The target was a cupin from Sphingomonadaceae.

Target sequence: MVPKSILLPRNGWVPNNPVLPVKLYIEVEPRERTDLAETFEARFHKHGWEPEWRDQIYDYDHYHSTAHEVLGMVSGHAILALGGSKAFEIKVRAGDALLLPAGTGHRAIEQSWDFLAVGAYPAGQNWDICCVAPSQTMLDRINSLALPKYDPVTGSTF

Starting minibinder sequence: MEKLPEEVLKKLLETLAEHRKKYKKVESPEEMKKLFMELRKLFRHLVPPKTEHAKAVFKVNIAFIKAMPAGEDYKETFKKLLEDLEKVILQ

A model of the two together, with the target as the first chain:
């Protein structure tokens, strides 16, 4: 499978990641599977990305300065804003995956009543939640954060 | 499992009590789904992240999601959700 890649430059207070693209993987797993949470968790773990939560996506703009993130969509569907104000919008459904490099602004615009996602992070990276403009120290951290060894979905060298 | 802080637990129990009143007045499965979305949002705000309580709440929520498409007894399904959430937060 070939993901859709989206490179997001800094947008106002939202730093984004101007070097590493957001990647949208369509239907990584069949949408009708009843075990999508466990299936995504196993897939991410196999590729060195540790699952840490299963929940909705926050409805306010935020980014992570200390970790790259992958989301596996477990149930339902959502419309997400990426990159901050006047955001790039994407639609995601159960079975899709979304790679969000450190710094990438994101929020849910709409989520179905049954929407759930698994969040996972490269081993050794401990995520934060940032809702304000980054300091220069935070920008340096985003830009120097270790690249994961493998793509969380495909397992290819990153 | 560490117990939830007293003030957090009190707010969560009040949230459940409020929803016990609200769900009885719901007149459609679609209204019940909206009530569920409200409850999820309030619980997410109150339950500390990265805890065993948060993980247990997620399991209860997914069980509700799986049960709700049957649709015919949506009030009973929501009542069970409230009971299961209460059990989790009291542990």
């Amino acid at each position: 499978m070939v993901p859709k890649s989206i490179l997001l430059p800094r947008n106002g207070w939202v730093p984004n990641n101007p070097v590493l693209p957001v990647k949208l993987y369509i239907e990584v797993e069949p949408r009708e599977r009843t075990d999508l949470a466990e299936t995504f968790e196993a897939r991410f773990h196999k590729h060195g990305w540790e699952p840490e939560w299963r929940d909705q996506i926050y409805d306010y703009d935020h980014y992570h300065s200390t970790a790259h993130e992958v989301l596996g969509m477990v149930s339902g569907h959502a419309i997400l804003a990426l990159g901050g104000s006047k955001a790039f919008e994407i639609k995601v459904r159960a079975g899709d995956a979304l790679l969000l490099p450190a710094g990438t602004g994101h929020r849910a615009i709409e989520q179905s009543w049954d929407f759930l996602a698994v969040g996972a992070y490269p081993a050794g990276q401990n995520w934060d939640i940032c809702c304000v403009a980054p300091s220069q120290t935070m920008l340096d951290r985003i830009n120097s954060l270790a690249l994961p060894k493998y793509d969380p979905v495909t397992g290819s060298t990153f | 499992m560490e117990k939830l802080p007293e003030e957090v637990l009190k707010k969560l129990l009040e949230t459940l009590a409020e929803h016990r009143k609200k769900y009885k007045k719901v007149e459609s499965p679609e209204e019940m789904k909206k009530l569920f979305m409200e409850l999820r949002k309030l619980f997410r705000h109150l339950v500390p992240p990265k805890t065993e309580h948060a993980k247990a709440v997620f399991k209860v929520n997914i069980a509700f999601i799986k049960a709700m498409p049957a649709g015919e007894d949506y009030k009973e399904t929501f009542k069970k959700l409230l009971e299961d959430l209460e059990k989790v937060i009291l542990q």

All structures and binding effects described here were computed, and none were measured.

The first variant made K41R+K50M in the starting design, the initial reference. Binder K41, in helix 2, had formed a salt bridge with target D59, while loop residue K50 had hydrogen-bonded to target N126 and lain against W127. Predicted binding was greatly reduced. R41 only grazed target Q56 and D59, and M50 kept the tryptophan contact without the hydrogen bond. Either lost polar interaction could have been responsible.

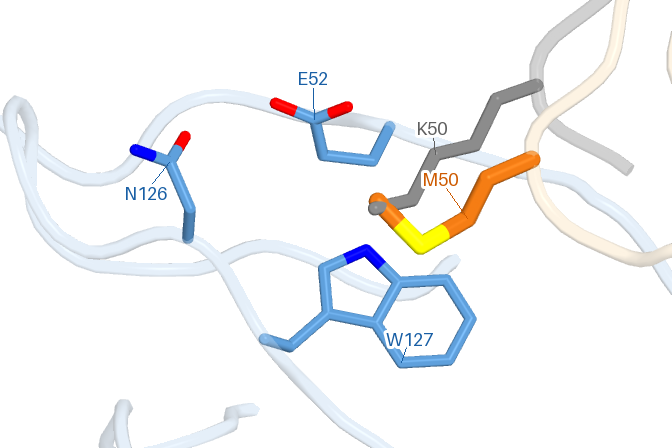
K50M is shown with the old side chain gray, the new one orange, and target E52, N126 and W127 blue. Each close-up shows one of several predicted models, with close polar atoms joined by dashes; the text follows the consensus of the predictions, so the two can differ.

R44Y+P69K altered helices 2 and 3. Binder R44 had paired with target D55, rested on Y58 and hydrogen-bonded to the Q56 backbone; binder P69 had scarcely reached target W113. Predicted affinity increased, and this variant became the reference. Y44 gave up the salt bridge but retained the backbone bond and lay along target D55, Q56 and Y58. K69 met target W113, hydrogen-bonded to S75 and formed a salt bridge with D114. Those contacts, or removing a proline from a helix, plausibly helped, although neither edit was tested alone.

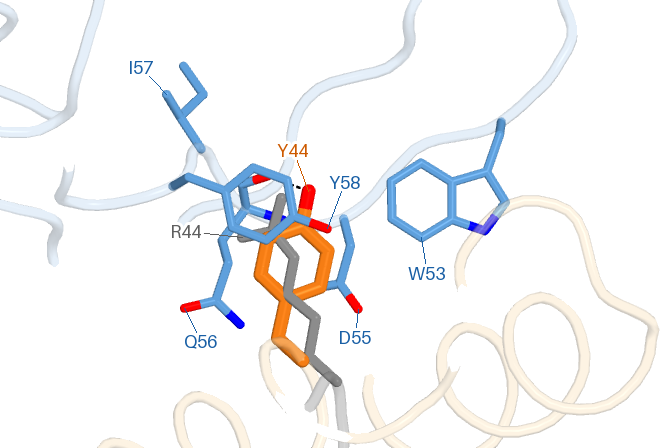
R44Y is shown with target D55, Q56 and Y58.

K33I replaced a helix 2 lysine that had rested against target W113. The edit was predicted to weaken binding sharply. I33 still touched the tryptophan, but binder F64 lost contact with it, and hydrogen bonds from binder R40 to target Q56 and binder K69 to target S75 disappeared. A side chain branching close to the backbone may have shifted the seating of the helices.

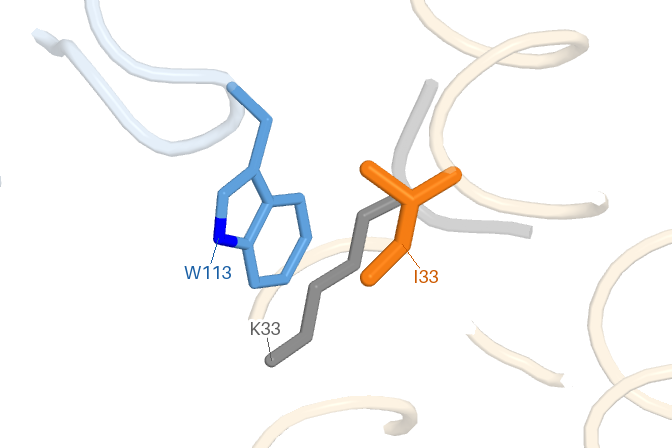
K33I is shown beside target W113.

In R40F+H45N, both edits fell in helix 2. Binder R40 had formed a salt bridge with target D55 and backbone hydrogen bonds with Q56, W113 and F115; binder H45 had touched target Y60. The variant came out far behind in the prediction. F40 merely leaned on target Q56, and N45 brushed D59. A phenyl ring cannot replace arginine's charge or hydrogen-bond donors, which probably explained much of the loss, though H45N may have contributed.

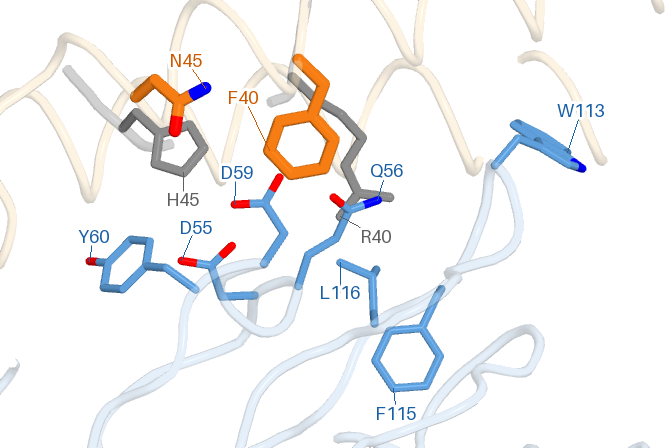
R40F+H45N is shown with target D55, Q56, D59, Y60, W113 and F115.

K50Y+I65Y introduced two tyrosines. Binder K50 had hydrogen-bonded to target N126 and the W127 backbone, and binder I65, in helix 3, had nestled against target W113, D114 and L116. Predicted affinity decreased steeply. The complex could not be modelled reliably, so the new contacts were unknown. Crowding by either ring was only a possibility.

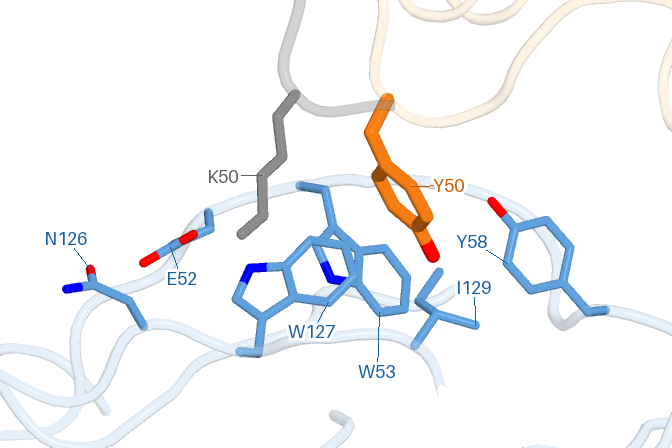
K50Y is shown with target Y58, N126, W127 and I129.

R40M+F58Y changed the binder's hydrogen-bonding arginine along with a helix 3 phenylalanine that had covered target R54, D55 and L116. Predicted binding was reduced. M40 hardly reached target Q56, and Y58 retained only target R54. Loss of the arginine's polar network was a likely cause, but could not be separated from the diminished packing at position 58.

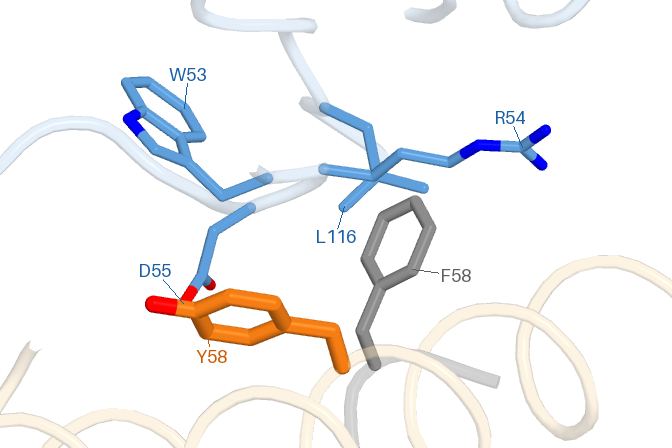
F58Y is shown with target W53, R54, D55 and L116.

R40V+I62V shortened binder R40, which had spanned from target D55 to the W113 loop, and binder I62, which had touched target L116 from helix 3. The pair was predicted to weaken binding. V62 preserved its contact, whereas V40 only skimmed target Q56, and binder Y44 traded its bond to that residue's backbone for one to target D55. Valine was presumably too short and nonpolar to stand in for arginine.

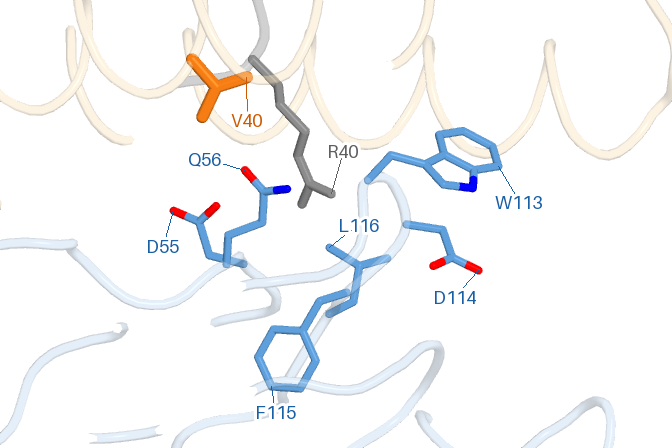
R40V is shown with target D55, Q56, W113 and F115.

Y44H exchanged the binder ring that had lain along target D55, Q56 and Y58 and bonded to the Q56 backbone. Predicted binding was improved, and the new reference carried H44 together with K69. Histidine fitted against target Q56, I57 and Y58 without that hydrogen bond, while binder P49 reached target I129 and binder I62 reached target R54. The smaller ring may have let the surfaces settle together better, although binder F58 left target L116.

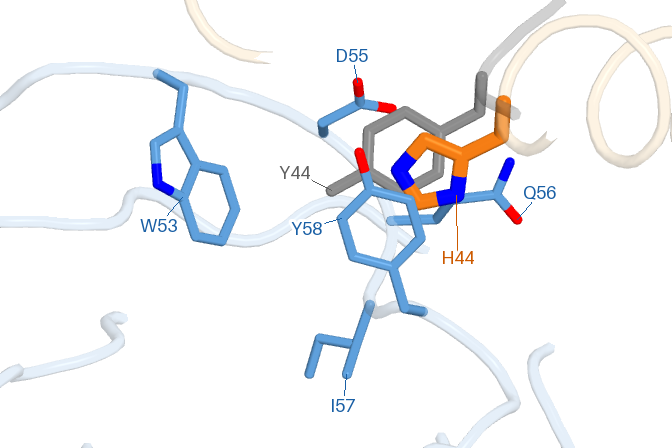
Y44H is shown with target D55, Q56, I57 and Y58.

R40F+H44I replaced the binder arginine paired with target D55 and the histidine lying on target Q56, I57 and Y58. Predicted affinity decreased greatly. F40 touched only target Q56, and I44 made glancing contact with target D59 and Y60. Helix 2 had apparently lost both its polar anchor and the packing one turn away.

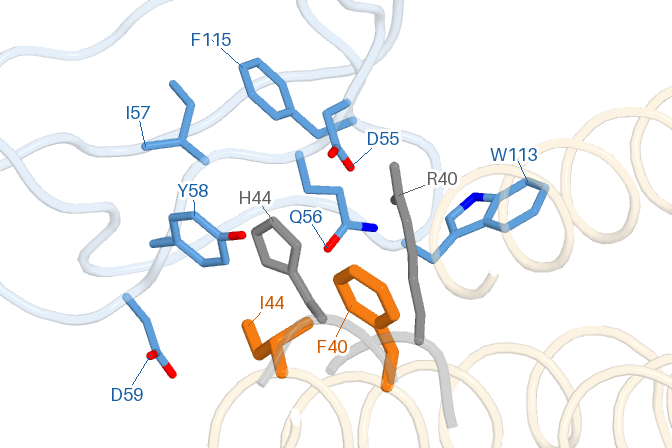
R40F+H44I is shown with target D55, Q56, I57, Y58, W113 and F115.

H44M+F58D removed two binder rings: H44, on target Q56, I57 and Y58, and F58, now on target W53, R54 and D55. Predicted binding was essentially unchanged, and the reference was retained. M44 stretched along target Q56, Y58 and D59, while D58 sat against target D55 despite their shared negative charge. This suggested that neither ring was indispensable, though one edit might have offset the other.

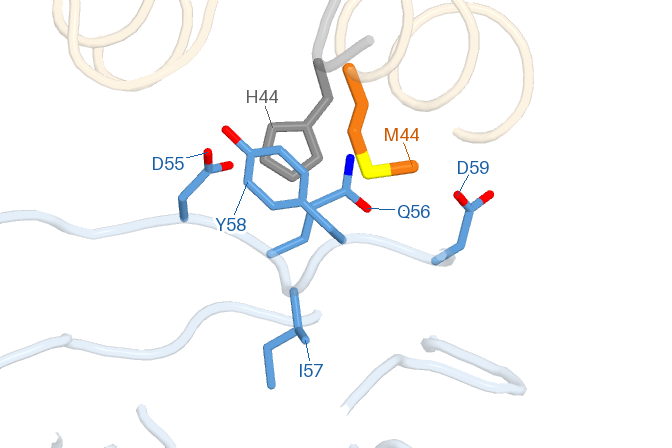
H44M is shown with target Q56, I57, Y58 and D59.

R40K preserved the charge of the binder residue that had linked target D55 with the W113 and F115 backbone. It came out behind in the prediction. K40 hydrogen-bonded to target Q56 and F115 but lacked the D55 salt bridge and the W113 bond. Charge alone seemed insufficient: arginine's flat guanidinium group can engage more widely spaced partners than lysine's single amino group.

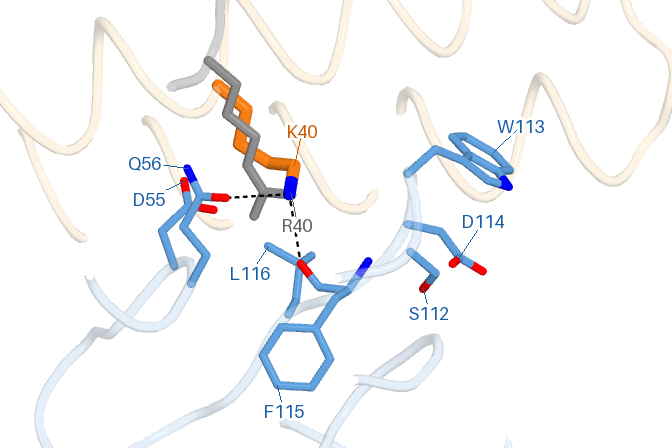
R40K is shown with target D55, Q56, W113 and F115.

H44I, this time alone, replaced the binder ring resting on target Q56, I57 and Y58. Predicted affinity decreased. I44 kept target Q56 and Y58 but missed I57. Methionine had also missed I57 in a tolerated variant, so isoleucine's branched shape was perhaps more important than that one contact.

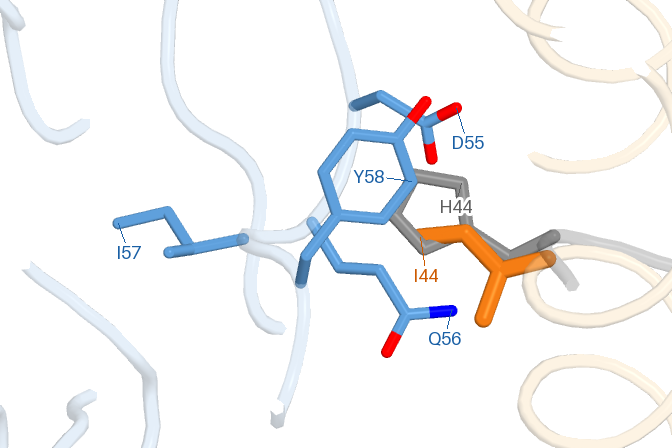
H44I is shown with target Q56, I57 and Y58.

H44A+I65M altered the same histidine on the target's Q56–Y58 stretch, plus binder I65, which had contacted target W113, D114 and L116. The combination was predicted to weaken binding severely. A44 reached only target Y58, M65 lost target L116, and binder R40 no longer bonded to the target W113 backbone. Sparser packing at either position could have accounted for the result.

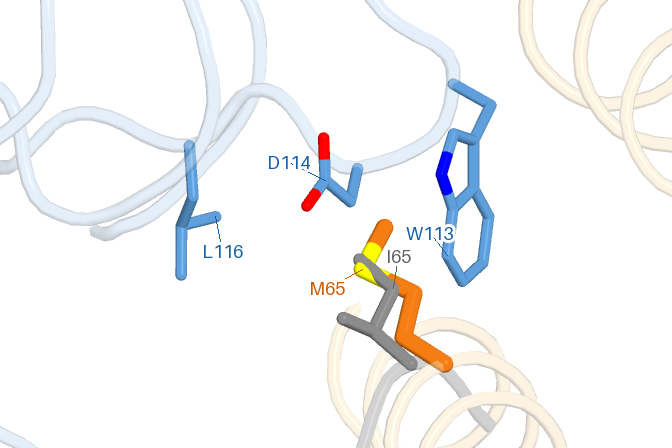
I65M is shown with target W113, D114 and L116.

I65K placed a charge where the binder's isoleucine had met target W113, D114 and L116. Predicted binding was sharply reduced. K65 touched only target W113 and formed no salt bridge with D114, while binder R40 lost its links to target D55 and F115. The site appeared to need compact hydrophobic packing, which may also have supported the arginine's network.

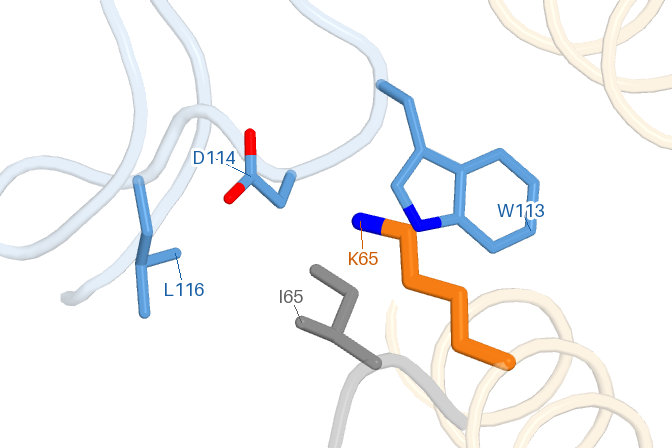
I65K is shown with target W113, D114 and L116.

M68I changed a helix 3 methionine lying against target W113. Predicted affinity stayed about level, and the edit was not carried forward. I68 made the same contact, suggesting that either hydrophobic shape could serve there.

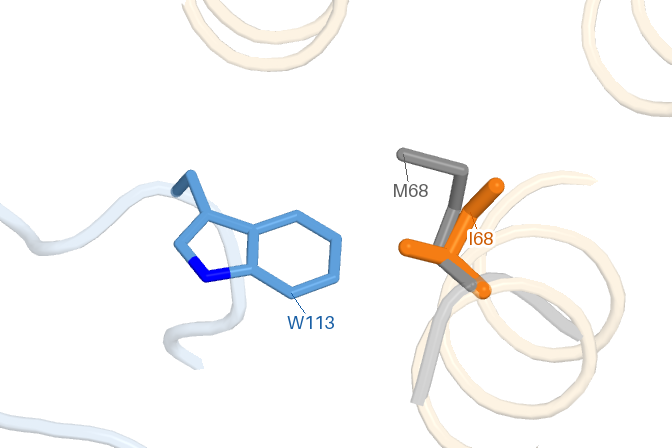
M68I is shown beside target W113.

K33Y put a ring in place of the binder lysine flanking target W113. The variant came out roughly even in the prediction, so the reference kept K33. Y33 also rested on the tryptophan. The positive charge thus seemed dispensable, and the earlier isoleucine result more likely reflected shape.

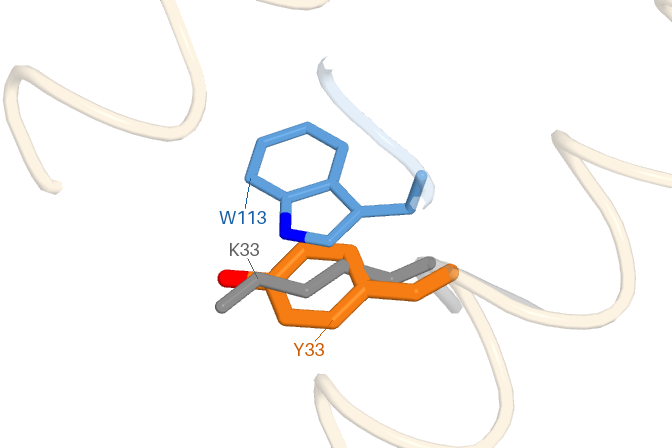
K33Y is shown beside target W113.

M37I replaced another helix 2 residue in contact with target W113. Predicted binding was reduced. I37 still met the tryptophan, but binder R40 lost its salt bridge to target D55, and binder F58 and I62 withdrew from target W53 and R54, respectively. Flexible methionine may have accommodated the target's ring better than the stiffer, branched isoleucine.

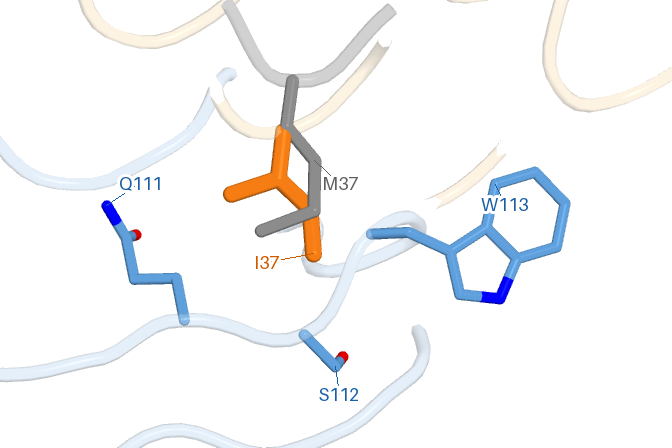
M37I is shown with target Q111, S112 and W113.

The best design overall differed from the start by R44H+P69K. It came out far ahead of the start in the prediction, with a confidently modelled interface.

Final binder sequence: MEKLPEEVLKKLLETLAEHRKKYKKVESPEEMKKLFMELRKLFHHLVPPKTEHAKAVFKVNIAFIKAMKAGEDYKETFKKLLEDLEKVILQ

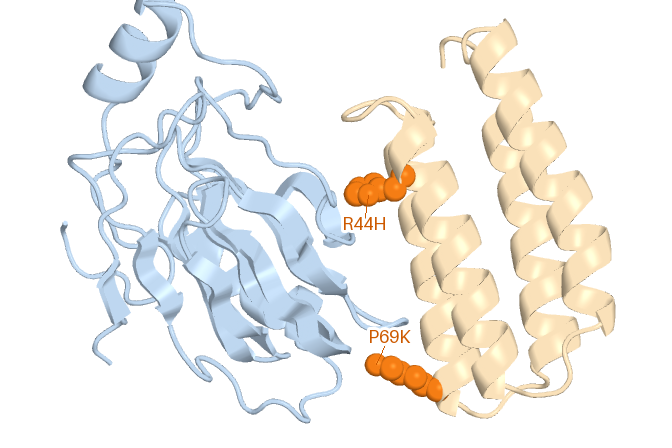
The final complex is shown with the target pale blue, the binder pale orange, and binder H44 and K69 as orange spheres.

The predictions favored a binder that surrounded target W113 with K33, F36, M37, I65, M68 and K69, and used R40 to tie that loop's backbone to target D55. Arginine at binder position 40 and isoleucine at 65 were the clearest preferences, as every variant replacing either fell behind. At position 44, histidine against target Q56–Y58 was preferred to tyrosine or isoleucine. Binder K69 near target D114, K41 near target D59 and K50 near target N126 supplied complementary polar groups, although their support came only from paired edits.

The modelled interface tolerated tyrosine at binder position 33, isoleucine at 68, and M44 combined with D58. The predictions argued against isoleucine at 33, 37 or 44, lysine at 65, and giving up the arginine at 40, even for another positive side chain.